The target is a growth inhibitor protein from the Terrabacteria group of bacteria, or possibly one domain of it. Its site combines nonpolar side chains on beta strands with loops bearing arginine and lysine.

Target sequence: MMISSKPSIGDIWLAWVEFADHPNVGKVRPVVVIDVQNDTCTVVAAKITSKNLEVDSSGKCIPILDWATYGLRRPSYIRLDQKLELSFEKLLRDAPIGRLSRIYLDVISDALNNL

The starting design was a 68-residue minibinder with two helices: SPRKSATEKVALMHRVIPHAEAELKGLQADLAAETSKVNRKDLKHEIEDAKYDLEAYHELLAEFKAQQ

Predicted complex (target, then binder):
């Protein structure tokens, strides 16, 4: 019998992410967990995208250089310019697809403190 | 625990895949009509991303069906 993992800060999960103002329309995409709210069974997460956008000086887009190490399939970027609140039911699979190293967590924490 | 069951995840993928297929077809039609070299290059990248997503969705569907 398999027991699903609980989400933890730094986890990368595949998630069902609905488009704003369009319920039931969305994409399955990787997200990184920034915070866990166990009392409401929700996470605060940031999208991971494959688009290579020009990053402004605010540090809102963090490249993941070793993306394959974290179970990602393409060169990828963490988008911190907008957080998502997702219920645990939106997290797919029984476990995260990867977990960011401490270096990325420190970069994320620094970036979030300057936003 | 409010996690989705395998059956609910299968149902989700059956909704997601047709939308992803429609997106790919739309991008391919856009490329067929586009004459700008820069815009054509951008569309080709979007098409490759859409194909990757569709392949990943089919793999997820198979995985979730095996869990039922």

All structures and binding outcomes described here were computed by a model, and none was measured experimentally.

At the start, binder Arg3 lay against target Trp13 and hydrogen-bonded to the target backbone at Ser5, Phe88, Leu91 and Arg93. The first helix covered target Trp16 and Leu92, while the second met Leu14 and Val28 and paired acidic side chains with target Arg73, Arg74 and Arg93. Each design was made from and compared with the baseline, the best design up to that point.

The swap A56E, in the second helix, ranked higher than the start. Alanine had only grazed target Arg73, whereas the longer, negatively charged glutamate formed a salt bridge with it and also reached target Leu14. This design became the baseline.

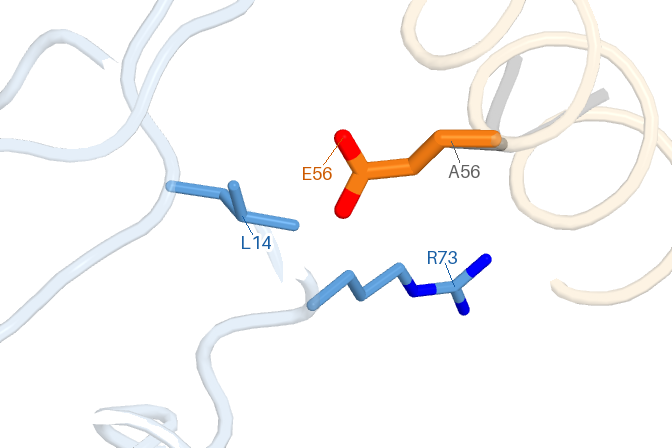
A56E with target Leu14 and Arg73, showing the old side chain in gray, the new one in orange and target residues in blue. Here and below, any dashes link polar atoms that lie close in one sampled model; a bond that most other predictions lack is treated as absent in the text.

With E56D/F64I, predicted affinity decreased. Aspartate, one carbon shorter than glutamate, kept the salt bridge to target Arg73 but lost Leu14. Near the end of the same helix, isoleucine gave up phenylalanine's contact with target Arg93. Either loss could have been responsible.

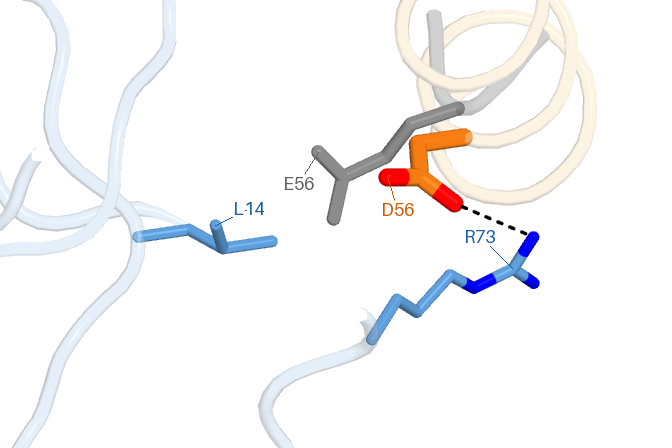
E56D beside target Leu14 and Arg73.

H45F/A50T outperformed the baseline in silico and was carried forward. Phenylalanine rested against target Ser50 and Lys51 as histidine had, though without the hydrogen bond to the Ser50 backbone, and binder position 50 remained out of steady contact. In the first helix, Val16 gained contact with target Val28, and His19 with target Val25. Neither swap could be credited alone.

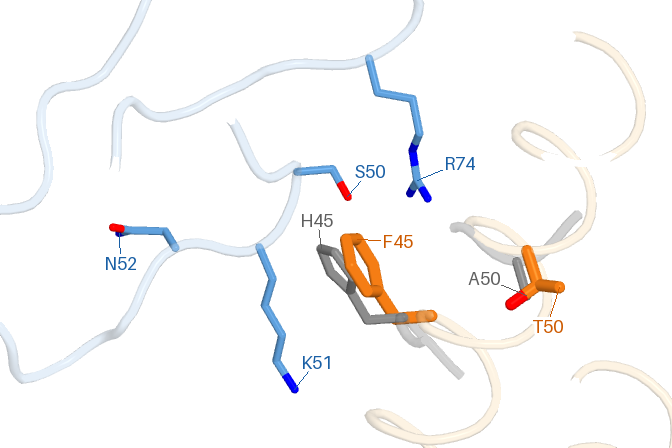
H45F/A50T with target Ser50, Lys51, Asn52 and Arg74.

R15I/F45S ranked lower. Binder position 15 only skimmed the target with either side chain, but the small serine at 45 lost the contacts with target Ser50 and Lys51, making it the likelier cause.

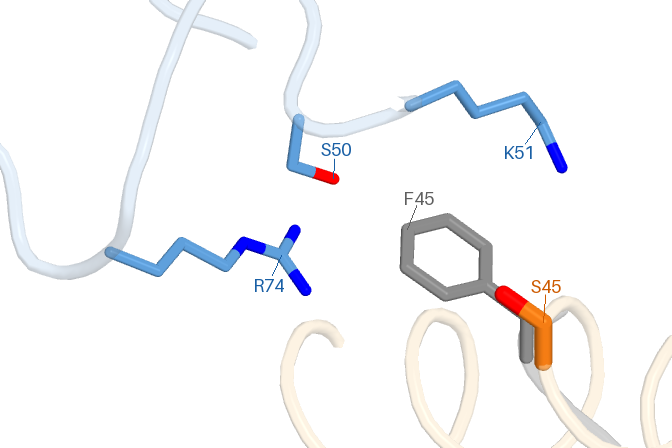
F45S near target Ser50, Lys51 and Arg74.

V16A/F64G was predicted to diminish binding greatly. Alanine still touched target Trp16 but fell short of Val28, and glycine left nothing to lie against target Arg93. The first helix also lost its contacts with target Leu92. Both swaps removed nonpolar surface, and glycine may additionally have loosened the second helix.

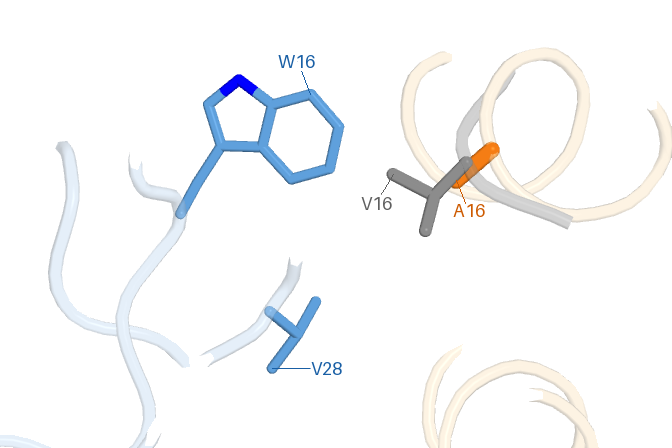
V16A with target Trp16 and Val28.

The single swap E56N underperformed in silico. Neutral, shorter asparagine hydrogen-bonded to target Arg73, but lost the salt bridge and the close fit against that arginine and Leu14. Together with the aspartate design, this suggested that glutamate's length was part of its advantage.

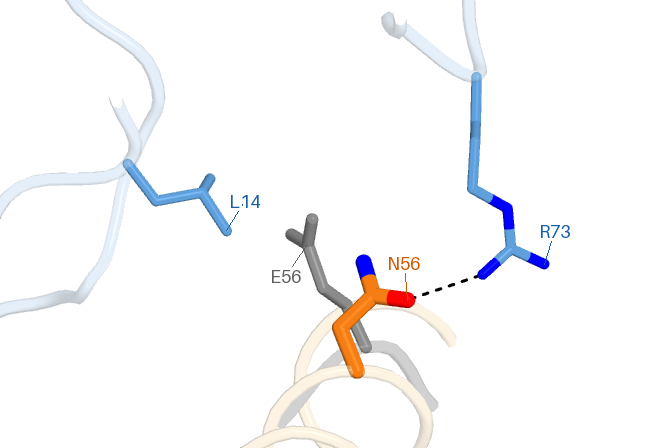
E56N beside target Leu14 and Arg73.

Predicted affinity increased with K4L/P18A/E48T, which became the baseline. Leucine leaned on target Glu89 as lysine had, position 18 made no steady contact, and threonine gave up a marginal approach to target Arg74. Binder Ser1 gained contact with target Cys41, while binder Glu56 lost its salt bridge. These contacts did not readily explain the gain. Replacing proline may have steadied the first helix, but that swap was not tested alone.

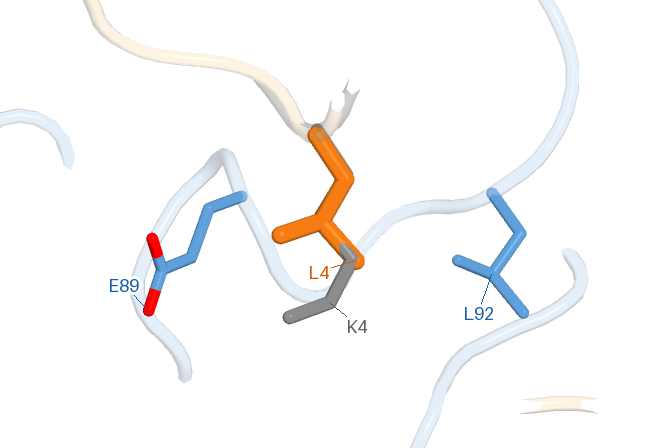
K4L near target Glu89 and Leu92.

L12F/E55Y ranked far lower. Phenylalanine retained leucine's contacts with target Trp16 and Leu92, and tyrosine lost only a faint contact with target Arg73. However, binder Met13 and Val16 both came away from target Val28, so the bulkier ring at 12 may have disturbed the seating of the first helix.

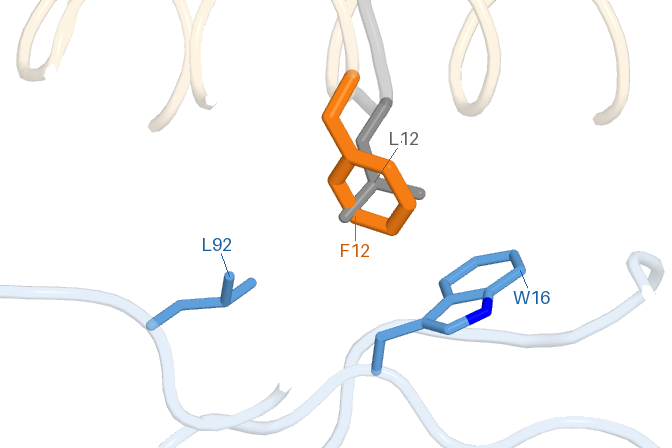
L12F with target Trp16 and Leu92.

L4H made the design less likely to bind, by the model. Histidine still touched target Glu89, but binder Ser1 lost target Cys41 and binder Lys9 lost target Leu92. The cost may have been indirect, through the placement of the binder's N-terminal segment.

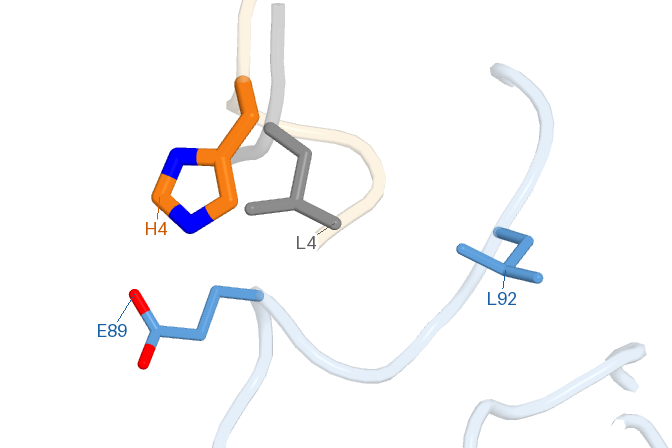
L4H near target Glu89 and Leu92.

E21K left predicted affinity about the same, and the baseline was retained. Neither side chain at this first-helix position engaged the target steadily, which probably explained why reversing the charge was tolerated.

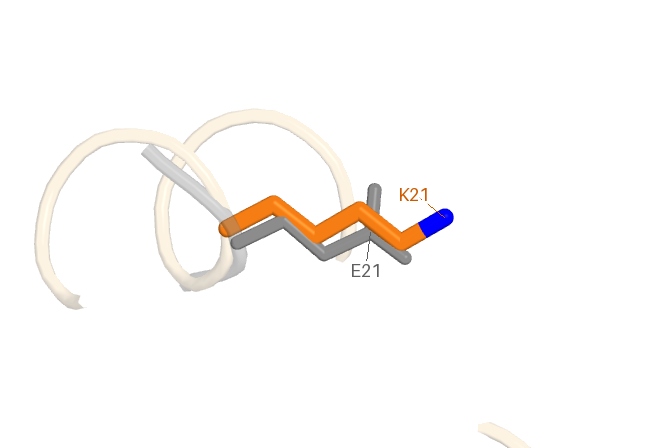
E21K, with no target residue close enough to be drawn.

For R3Q/V16L/E23I, predicted affinity decreased sharply. Glutamine hydrogen-bonded to target Ser4, in place of arginine's network of backbone bonds and its fit against target Trp13 and Phe88. Leucine at 16 shifted from target Trp16 and Val28 to Val25 and Gly26, and position 23 lost a slight contact with target Lys27. Arginine's guanidinium group can donate hydrogen bonds in several directions, so its removal was plausibly the main cost, although the swaps were not separated.

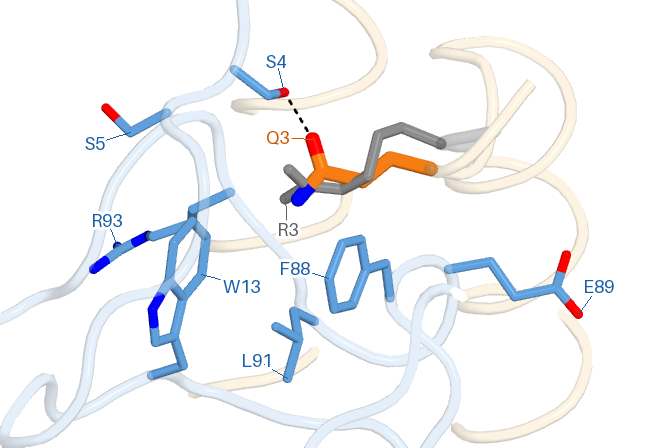
R3Q among target Ser4, Ser5, Trp13, Phe88, Leu91 and Arg93.

M13V/F45Q/D53T underperformed by a wide margin in silico. Valine lost methionine's contact with target Val28, glutamine lost phenylalanine's with target Lys51, and neutral threonine could not replace aspartate's salt bridge to target Arg74. Nonpolar contact and charge pairing thus disappeared together.

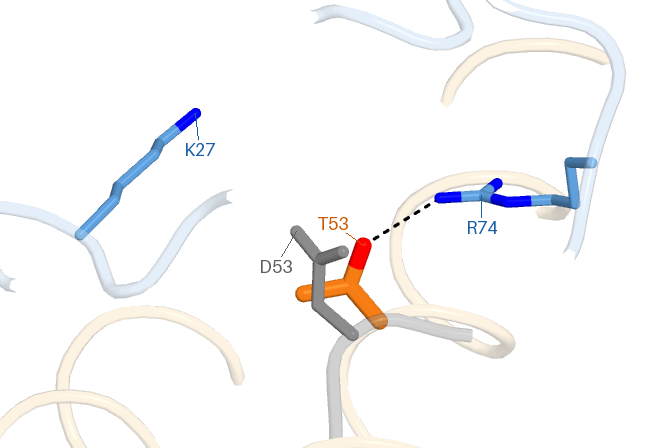
D53T with target Lys27 and Arg74.

S1Y, at the binder's N-terminus, ranked lower. Serine had sat against target Cys41, whereas tyrosine lay against target Lys6 and Phe88, leaving Cys41 to binder Pro2. The new contacts offered no clear reason for the decline.

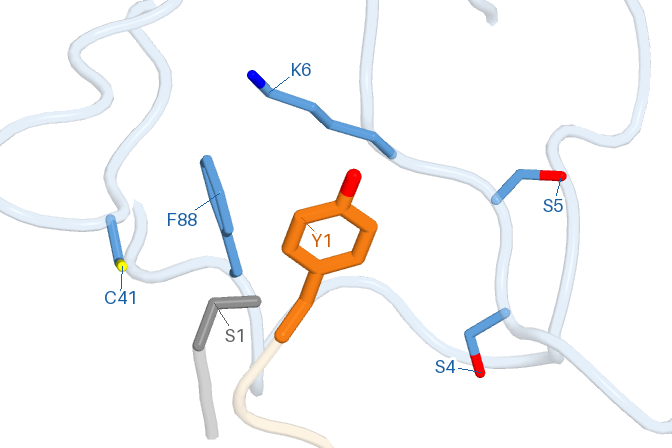
S1Y among target Ser4, Ser5, Lys6, Cys41 and Phe88.

The D49G/Y57S/L60D design was much less likely to bind, by the model. Glycine removed a hydrogen bond to target Ser50 and a salt bridge to Arg74. Serine lost tyrosine's contact with target Val28, including the backbone hydrogen bond. Aspartate at 60 left target Leu14 and paired with Arg73 and Arg93, but the added salt bridges evidently did not offset the combined losses.

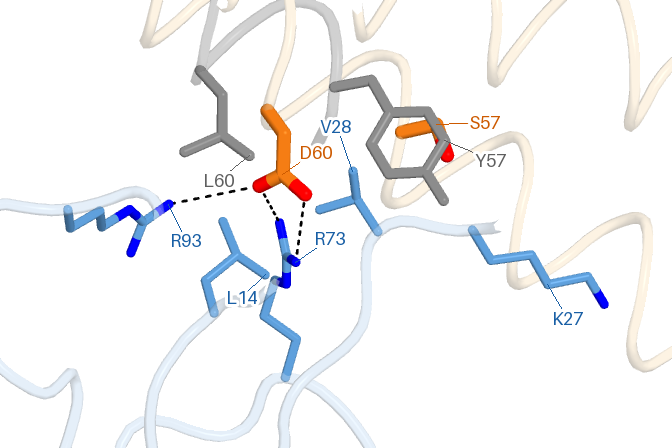
Y57S/L60D with target Leu14, Lys27, Val28, Arg73 and Arg93.

E56V/L60Q was predicted to diminish binding substantially. The short, branched valine lost target Leu14 and scarcely reached Arg73, while glutamine kept target Leu14 but lost Arg93. Binder Asp53 and Phe64 also parted from their target arginines, suggesting a poorer fit along much of the second helix.

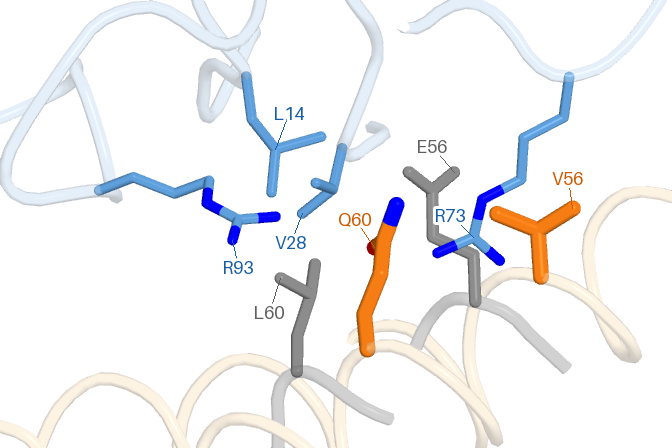
E56V/L60Q with target Leu14, Val28, Arg73 and Arg93.

R15M/E63D ranked about level with the baseline and was not adopted. Methionine brushed target Asn24 as arginine had, and aspartate preserved the salt bridge to target Arg93. Binder Phe64 lost contact with that arginine without an evident penalty.

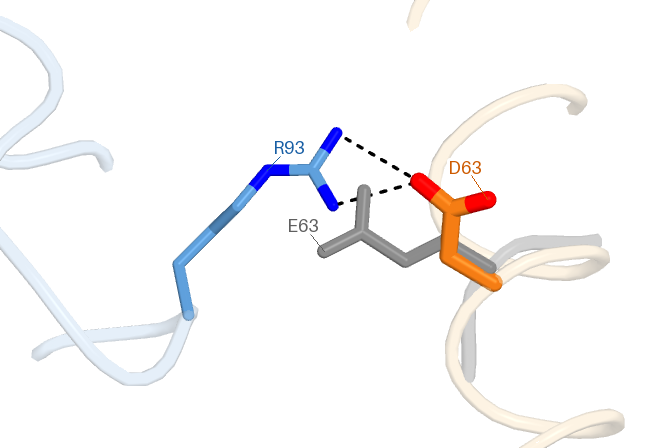
E63D beside target Arg93.

With E46K, predicted binding was essentially unchanged, and the baseline stood. The swap removed a salt bridge to target Lys51, a pairing that apparently contributed little, as is common for charges exposed to water.

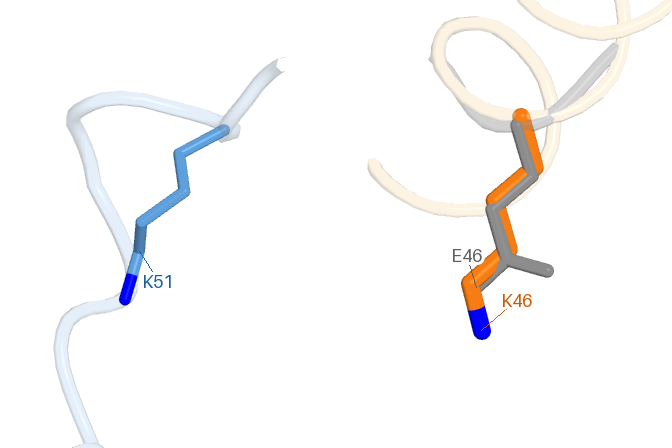
E46K beside target Lys51.

The best design overall carried K4L/P18A/H45F/E48T/A50T/A56E. It ranked far higher than the start, and its interface was predicted with confidence.

Final sequence: SPRLSATEKVALMHRVIAHAEAELKGLQADLAAETSKVNRKDLKFEITDTKYDLEEYHELLAEFKAQQ

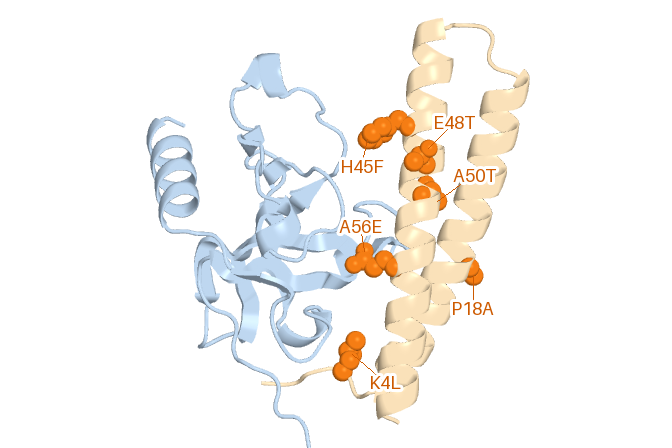
The final complex, with the target in pale blue, the binder in pale orange and side chains that differ from the start as orange spheres.

For this target, the predictions favored a binder with arginine at position 3, bonded to the target backbone beside Trp13 and Phe88, and flanked by a small serine at 1 and leucine at 4. On the first helix, they favored the aliphatic side chains of Leu12, Met13 and Val16 over the target patch of Trp16, Val28 and Leu92. On the second, the preferred designs had aromatic residues at 45 and 57, leucine at 60, a glutamate at 56 long enough to span target Leu14 and Arg73, and acids at 49 and 53 facing target Arg74. Phenylalanine at 64 had weaker support, and many of these preferences rested on combined swaps.

Binder positions 15, 21 and 46 tolerated changes of charge, and either acid served at 63. The changes to avoid, by the model, were shrinking the side chains that reached the target's strands, adding bulk at 1, 12 or 16, and giving up fitted nonpolar contacts in exchange for extra salt bridges.